A tryptophan on a helix, with a phenylalanine and a tyrosine nearby, is the landmark of this site on a bacterial HNH domain-containing protein. The rest of the site is largely helical, mixing alanines with lysines and glutamates.

The target sequence: MVDNLCPLCGRILGTVNIDRHHLIPKTFKGKEQFAIHKICHRKIHSALTERELLQSYHTWDALRGHEEIAAFIAWVAKKPPDFYTRTYTSNKKKSR

The starting antibody Fv: VH: QVQLVQSGAEVKKPGSSVKVSCKASGYDFTDYGINWVRQAPGQGLEYLGIINPLFGNTNYNEKFKGRVTITADKSTSTAYMELSSLRSEDTAVYYCARNELDDGGTSIPMGVWGQGTMVTVSS VL: DVVMTQSPLSLPVTLGQPASISCRSSQSLLYSGRPTKLYWFQQRPGQSPRRLIYQVSNRDSGVPDRFSGSGSGTDFTLKISRVEAEDVGVYYCMQSTHPPKTFGQGTKLEIK

Co-folded model of the target and the binder:
């Protein structure tokens, strides 16, 4: 009974900032949807095209193995479950 | 201060293996990916692969898949690169290089570099 | 693999004069409106590489403002407005849009 976990990041799903993700994109007639944190869903679509999702990244294990998604998961792991930002600062303050 | 400190120079015979270490300090080791890059004498840079230490997942340059293994030990904050079936053309300086992240969680590659490890393969 | 071609490969420059290094990719680095993953590194003699510029044009912290990057698609440039003695070394572009990450062959900057 641990179905309340985000399938990408493993943090607890809450009641706010929740989206649904198609592993096989809806554009290519994917029908299964999964509850996911809104910020995780945004990251998947910012990191990967729909064609890449169809061809190579249509499972949770493949997504978590993607270099940029894996880096994001490590970063978000320390955030509260309802964490979401609307925009990022464009500035170039790199990680420190 | 963030640092990556690599193991010392190695001399190896063809057909053997080498394992280079990269010890990280000054940050949470699981927060950022570690790349491996090599440079043959007098030549340019060549990418080998990356590990993300949080889950141990790797991505390799296909040219080296089957000969390179990248691992990480969270308890010692150390990444490793092992190259097997060594040939003379594997003679190079091997570098580890840590990624960074921008404020939206996007990787920015290779912001911090180790000092390099010379691996010489000769009969 | 994406081939990154730099020119010139050898760049002798008089102190105080500008320098310009070209990097051209064999495939477009445009990627669905996302920031272009093109980077510049400097390797001084006897040292490890150091990232100078990330995502085409953003200077890393501690990099002097005489360094600038520009370009789009397949065509990118690193410029040094006034070369200083400490700028001697080899400069590499790198792309990470199309796996695997690939570097240019390097441009050796020397003071003449």
């Amino acid at each position: 009974m641990v179905d309340n976990l985000c399938p990408l990041c493993g943090r607890i799903l809450g009641t706010v900032n929740i989206d649904r993700h198609h592993l096989i994109p809806k554009t290519f007639k994917g029908k299964e949807q999964f509850a996911i944190h809104k910020i995780c869903h945004r990251k998947i679509h910012s990191a990967l095209t729909e064609r890449e999702l169809l061809q190579s990244y249509h499972t949770w294990d493949a997504l978590r193995g993607h270099e940029e998604i894996a880096a994001f998961i490590a970063w978000v792991a320390k955030k509260p479950p309802d964490f979401y930002t609307r925009t990022y600062t464009s500035n170039k303050k790199k990680s420190r | 201060q963030v640092q990556l400190v690599q193991s010392g120079a190695e001399v190896k015979k063809p057909g053997s293996s080498v394992k280079v270490s990269c010890k990280a300090s000054g940050y949470d080791f699981t927060d950022y990916g570690i790349n491996w890059v090599r440079q043959a004498p007098g030549q340019g840079l060549e990418y080998l692969g990356i590990i993300n230490p949080l889950f141990g997942n790797t991505n390799y340059n296909e040219k080296f898949k089957g000969r390179v293994t990248i691992t990480a030990d969270k308890s010692t904050s150390t990444a490793y690169m092992e190259l097997s079936s060594l040939r003379s053309e594997d003679t190079a300086v091997y570098y580890c290089a840590r990624n960074e992240l921008d404020d939206g969680g996007t990787s920015i590659p290779m912001g911090v570099w180790g000092q390099g490890t010379m691996v010489t393969v000769s009969s | 693999d994406v081939v990154m071609t730099q020119s010139p490969l050898s760049l002798p420059v008089t102190l105080g004069q500008p320098a310009s290094i070209s990097c051209r990719s064999s495939q477009s680095l445009l990627y669905s409106g996302r920031p272009t993953k093109l980077y510049w590194f400097q390797q001084r003699p006897g040292q490890s590489p150091r990232r100078l510029i990330y995502q085409v044009s953003n200077r890393d912290s501690g990099v002097p403002d005489r360094f600038s990057g520009s370009g789009s698609g397949t065509d990118f440039t690193l410029k040094i407005s006034r070369v200083e003695a400490e700028d001697v070394g080899v400069y590499y572009c790198m792309q990470s849009t199309h796996p695997p990450k690939t570097f240019g062959q390097g441009t050796k900057l020397e003071i003449k």

Every structure here, and every verdict on whether binding rises, falls or holds, is computed rather than measured. Antibody residues are marked heavy or light and numbered sequentially along each chain; all others belong to the target. Each design is built on the running best and compared with it.

## Heavy L101K

Does heavy L101K do anything to binding at all? Yes, it greatly weakens predicted binding. The leucine, in CDR-H3, rests against W75, while the lysine variant cannot be placed reliably on the target. A charged tip is probably a poor substitute for hydrocarbon beside that ring.

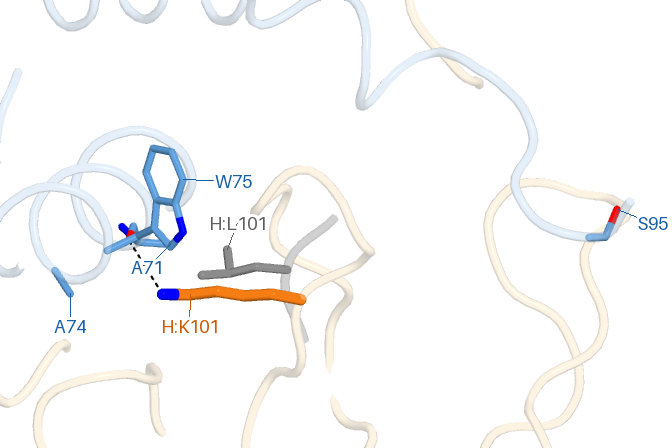
Heavy L101K, with the old side chain in gray, the new one in orange, and target A71, A74 and W75 in blue. Dashes in these pictures mark polar contacts in a single prediction; only those that persist from model to model count as bonds in the text.

## Light Y31E

Does light Y31E leave binding intact? No, it is predicted to impair binding severely. This CDR-L1 tyrosine lies against T49 and E52 and hydrogen bonds to E52. No trustworthy complex emerges with glutamate, which lacks the ring and would plausibly repel E52.

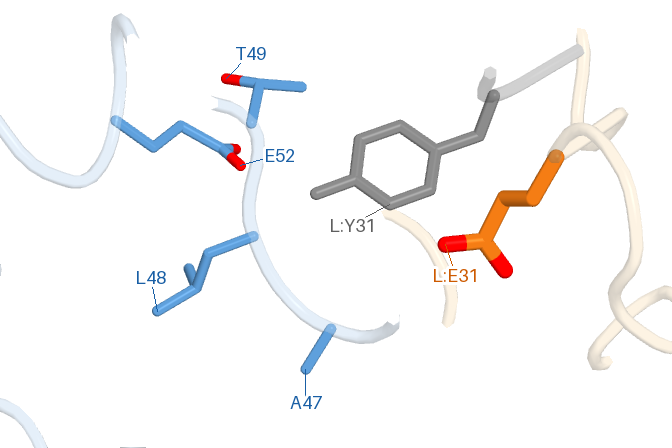
Light Y31E with target L48, T49 and E52.

## Heavy T106V

Judge the heavy T106V variant: does binding to the target drop? Yes, computed binding drops sharply. The CDR-H3 threonine hydrogen bonds to K43, and with valine the binding mode becomes uncertain. Valine has nearly the same shape but no hydroxyl, suggesting that the starting loop relies on that bond.

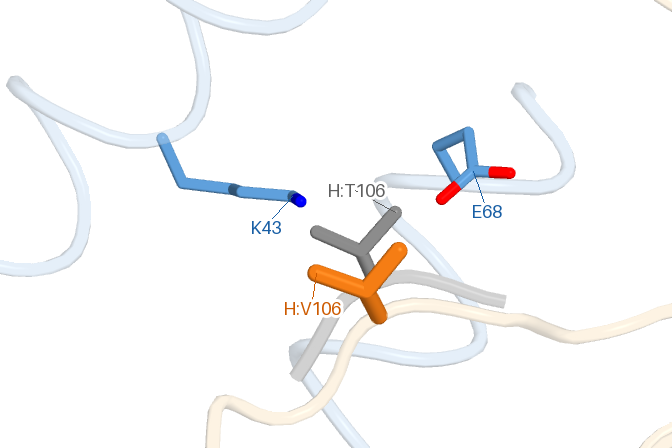
Heavy T106V with target K43 and E68.

## Heavy G104D/G105V

What does heavy G104D/G105V do to binding? It strengthens predicted binding, and this design becomes the running best. Both CDR-H3 glycines only graze the target. Heavy V105 now nestles against F72, W75 and Y88 and bonds to K43 through its backbone, while heavy D104 makes little contact. Heavy T106 gives up its bond to K43, and heavy N59 gains one to the G65 backbone. Covering the aromatic patch is a likely benefit, but the mutations arrive together, so neither can take the credit.

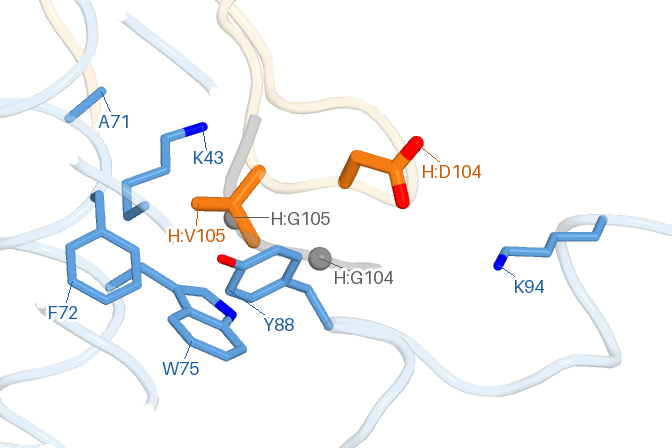
Heavy G104D/G105V with target K43, F72, W75 and Y88.

## Heavy N99Y

Does heavy N99Y affect binding at all? Yes, modelled binding is much weaker. The asparagine, at the base of CDR-H3, only brushes E67, and the variant has no dependable placement. Lost contacts do not explain this; perhaps there is no room for a ring.

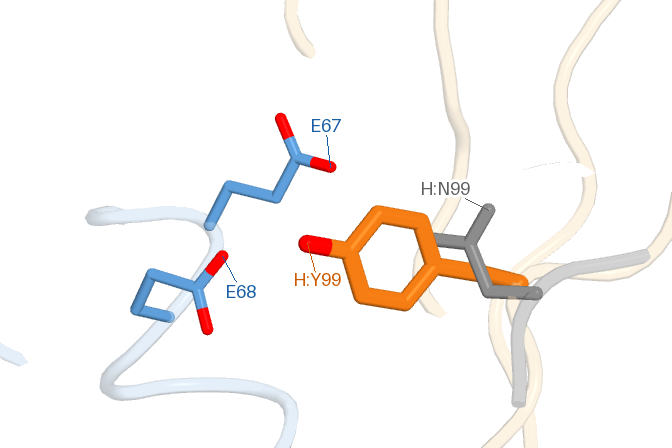
Heavy N99Y laid onto the earlier design's pose, with target E67 and E68.

## Heavy D28Q/N99Y

Does binding survive heavy D28Q/N99Y? No, it is predicted to suffer badly, and the complex is poorly defined. Glutamine removes the charge with which heavy D28, in CDR-H1, forms a salt bridge to K78. Since heavy N99Y is so damaging alone, the cost of losing that bridge remains unknown.

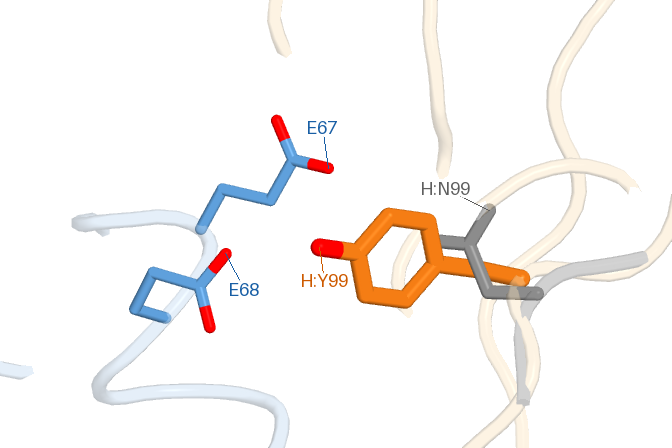
Heavy N99Y from the double mutant, laid onto the earlier design's pose, with target E67 and E68.

## Heavy L54Y

Consider heavy L54Y: does binding drop? Yes, predicted binding falls. The CDR-H2 leucine sits against A74, whereas tyrosine spreads over I73, A74 and A77. Heavy F55 gains contact with R64, but heavy N59 loses its bond to the G65 backbone. The larger ring may displace the loop, so touching more of the target need not help.

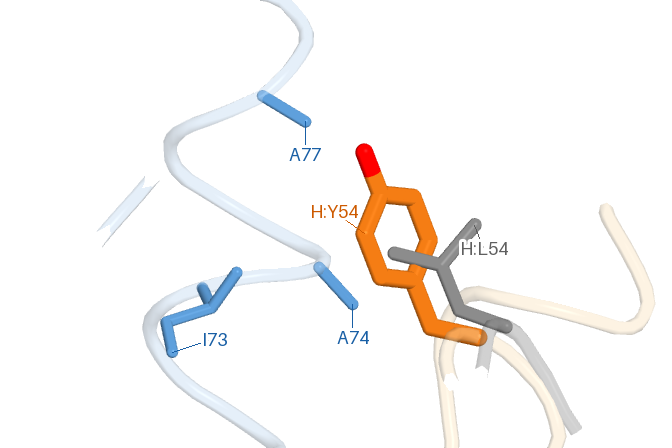
Heavy L54Y with target I73, A74 and A77.

## Light K101Y

What does light K101Y do to binding? It weakens computed binding a great deal. The CDR-L3 lysine forms a salt bridge with E67, which neutral tyrosine cannot reproduce. The variant finds no convincing fit, so the lost charge pair is a likely cause, though added bulk could contribute.

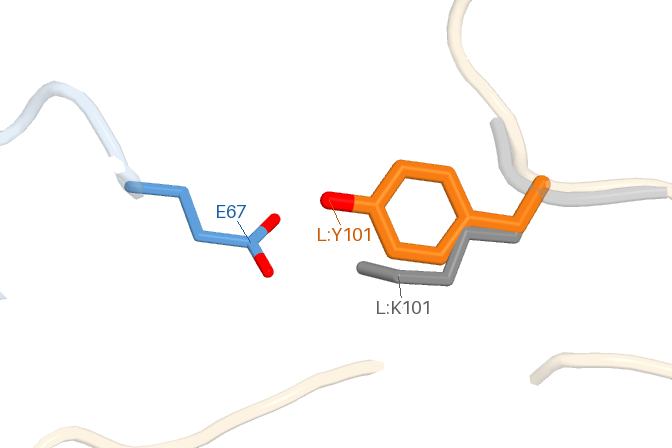
Light K101Y laid onto the earlier design's pose, with target E67.

## Heavy S107G

Does heavy S107G make any difference? Yes, binding is expected to be far weaker. This CDR-H3 serine bonds to E68 through its backbone, and the variant's contacts are too uncertain to read. Glycine could in principle make the same bond, but its flexibility may unsettle the loop.

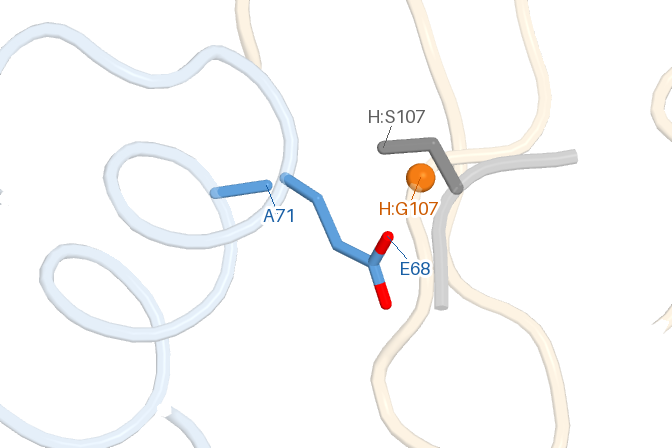
Heavy S107G with target E68 and A71.

## Heavy D103Y

Does heavy D103Y leave binding intact? Yes, predicted binding is essentially untouched. A hydrogen bond between backbones at this CDR-H3 position moves from T89 to S90, and heavy S107 settles against E68. Trading one such bond for another may be an even exchange. The running best keeps its aspartate.

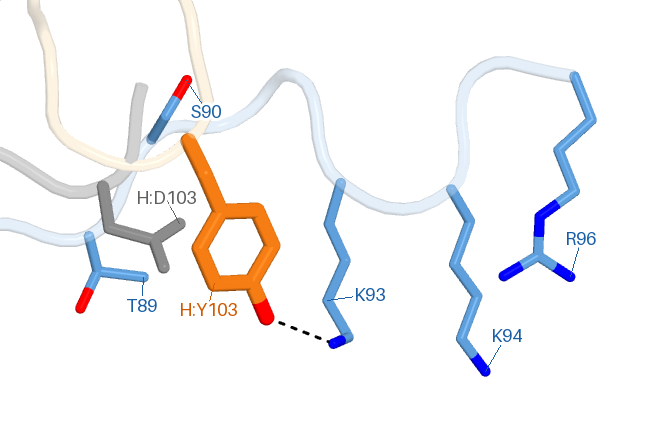
Heavy D103Y with target T89, S90 and K93.

## Heavy T106I

Judge the heavy T106I variant: does binding fall? No, it climbs in the prediction, and the mutation joins the running best. Threonine and isoleucine both just skim K43 and E68, so the contacts do not explain the gain. The contrast with heavy T106V may reflect context: the heavy V105 backbone now bonds to K43, which could make the hydroxyl dispensable.

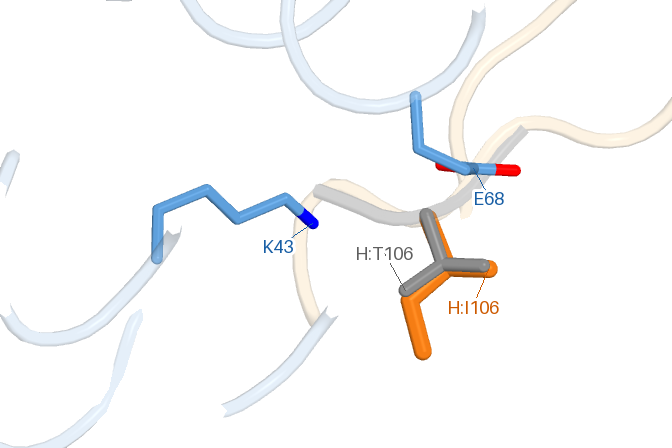
Heavy T106I with target K43 and E68.

## Heavy V105E/S107N

What happens to binding with heavy V105E/S107N? It is predicted to weaken drastically. Heavy V105 ordinarily covers F72, W75 and Y88, and heavy S107 bonds to E68, but this variant yields no reliable arrangement. Burying a carboxylate among aromatic rings is probably costly, although the asparagine could also be responsible.

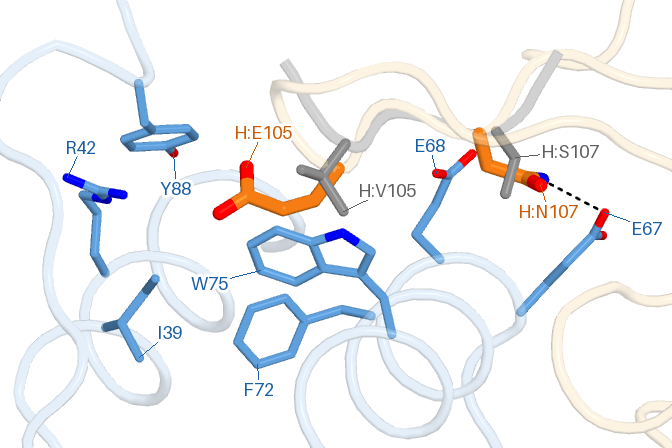
Heavy V105E/S107N with target E68, F72, W75 and Y88.

## Heavy V105L

Does heavy V105L do anything to binding? Yes, it greatly weakens modelled binding. Leucine still meets W75 and Y88 but loses F72 and the backbone bond to K43. Heavy L101 also leaves W75, and the bonds from heavy N59 to G65 and heavy S107 to E68 disappear. The longer side chain seems to push the loop out of position.

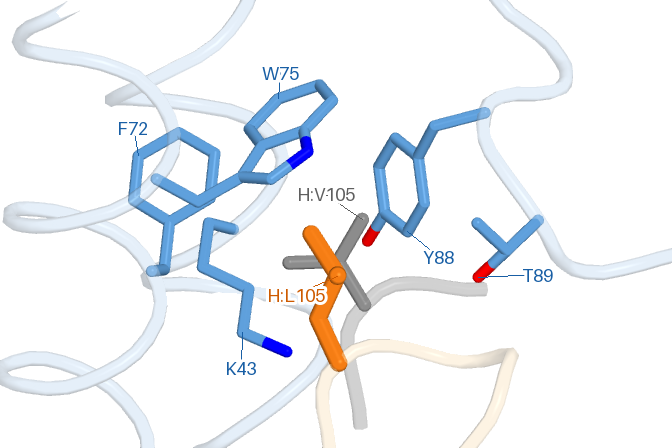
Heavy V105L with target K43, F72, W75 and Y88.

## Heavy D104V

Is binding preserved with heavy D104V? No, computed binding is severely impaired. The aspartate lightly touches K43, Y88 and T89, and valine is similarly peripheral, near Y88 and S90. Heavy F55, heavy L101 and heavy D102 gain contacts, while heavy S107 loses its backbone bond to E68. Direct contacts explain little; aspartate may support the loop's shape or complement nearby lysines.

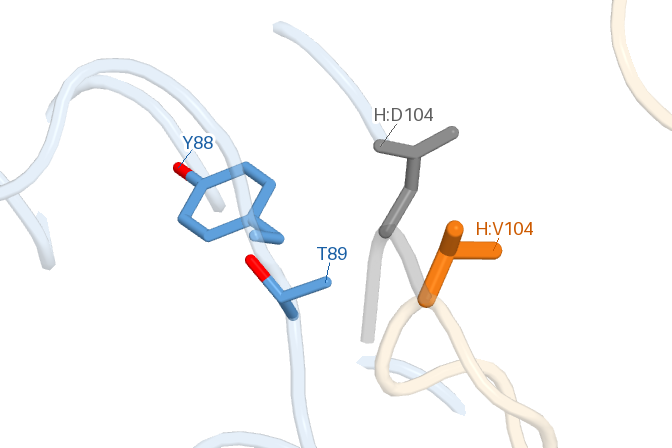
Heavy D104V with target Y88 and T89.

## Heavy S107R

Take heavy S107R: does binding drop? Yes, predicted binding drops steeply. The serine's backbone bonds to E68, and although arginine could pair with that glutamate, no credible complex results. Together with heavy S107G, this suggests that the position needs a small side chain that still restrains the backbone.

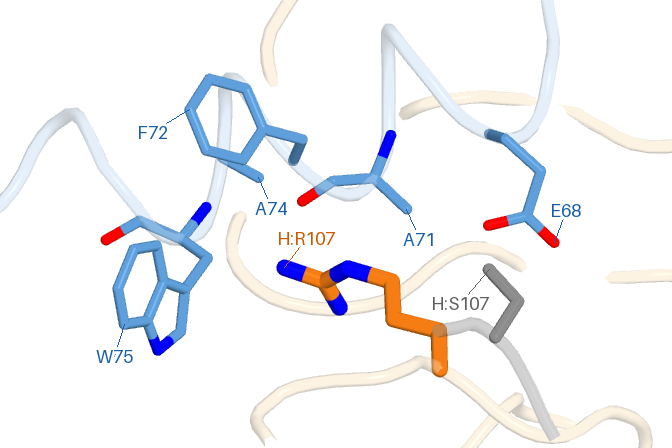
Heavy S107R laid onto the earlier design's pose, with target E68, A71, F72 and W75.

## Heavy N59H

What does heavy N59H do to binding? Nothing notable; modelled binding holds steady. Histidine preserves this CDR-H2 position's hydrogen bond to the G65 backbone, which may be why it is tolerated, and adds contact with E67. Further bonds form from heavy S107 to E68 and light R34 to the L48 backbone, without clear benefit. The asparagine stays.

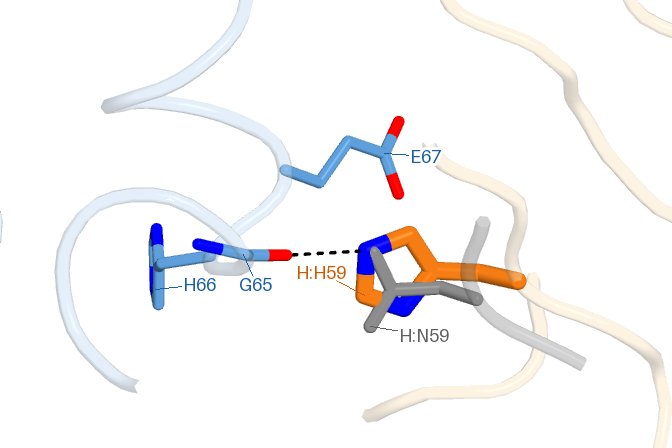
Heavy N59H with target G65, H66 and E67.

## Heavy N57I

Does heavy N57I change binding at all? Yes, it strengthens predicted binding and enters the running best. This CDR-H2 position exchanges a hydrogen bond to the R64 backbone for close contact with G65 and A70. Such small residues plausibly leave a shallow surface that isoleucine covers well. Heavy L54 loses contact with I73, while heavy S107 and light R34 gain the same bonds seen with heavy N59H, so those bonds alone are unlikely to explain the gain.

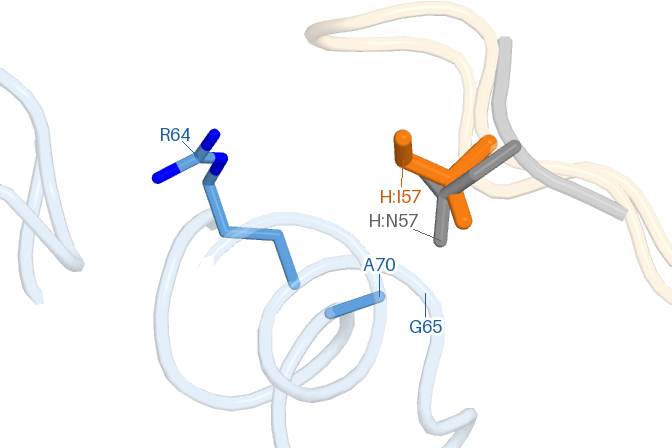
Heavy N57I with target R64, G65 and A70.

## Heavy D103Y revisited

With heavy T106I and heavy N57I in place, does heavy D103Y leave binding intact? No, it is now predicted to impair binding severely. Here the aspartate lies against T89 and K92, whereas tyrosine makes only glancing contact with that region. The newly gained bonds from heavy S107 and light R34 vanish too. A mutation tolerated earlier may no longer fit once the loop sits differently.

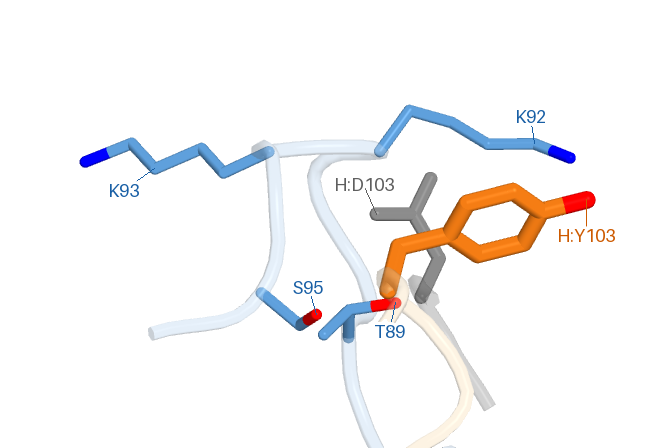
Heavy D103Y with target T89, K92 and K93.

## What the target wants

The best design overall carries heavy N57I/G104D/G105V/T106I. Its predicted binding is far better than that of the starting antibody, and its modelled interface is moderately confident.

Its sequence: VH: QVQLVQSGAEVKKPGSSVKVSCKASGYDFTDYGINWVRQAPGQGLEYLGIINPLFGITNYNEKFKGRVTITADKSTSTAYMELSSLRSEDTAVYYCARNELDDDVISIPMGVWGQGTMVTVSS VL: DVVMTQSPLSLPVTLGQPASISCRSSQSLLYSGRPTKLYWFQQRPGQSPRRLIYQVSNRDSGVPDRFSGSGSGTDFTLKISRVEAEDVGVYYCMQSTHPPKTFGQGTKLEIK

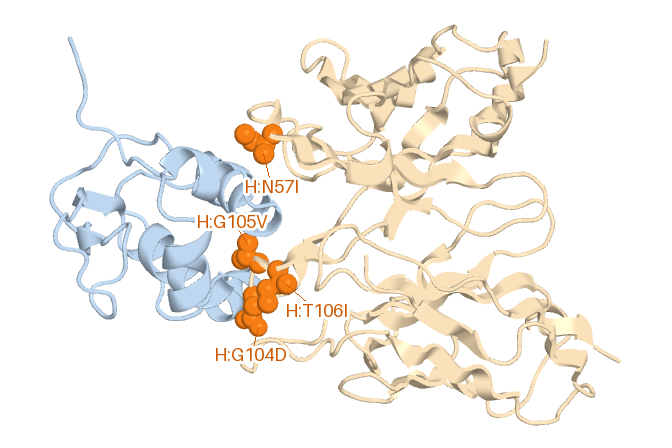
The whole final complex, with the target in pale blue, the antibody in pale orange, and side chains that differ from the start as orange spheres.

The predictions favor closely fitted hydrophobic side chains on the aromatic patch: leucine at heavy 101 against W75, and valine at heavy 105 against F72, W75 and Y88, with its backbone bonded to K43. Around them, they favor aspartates at heavy 103 and 104, serine at heavy 107 beside E68 and, in this version of the loop, isoleucine at heavy 106.

In CDR-H2, they favor isoleucine at heavy 57 over G65 and A70, leucine at heavy 54 against A74, and a hydrogen-bonding asparagine or histidine at heavy 59. In the light chain, they favor tyrosine at light 31 for E52 and lysine at light 101 for E67. Salt bridges from light K37 to E68 and from heavy D28 and heavy D31 to K78 persist, as do the bonds from light R34 to the target backbone, though none is tested alone.

The predictions argue against a charge at heavy 101 or an acid facing E52, extra bulk at heavy 54, 99 or 105, and glycine or arginine at heavy 107. They also favor judging a mutation afresh whenever its surroundings change.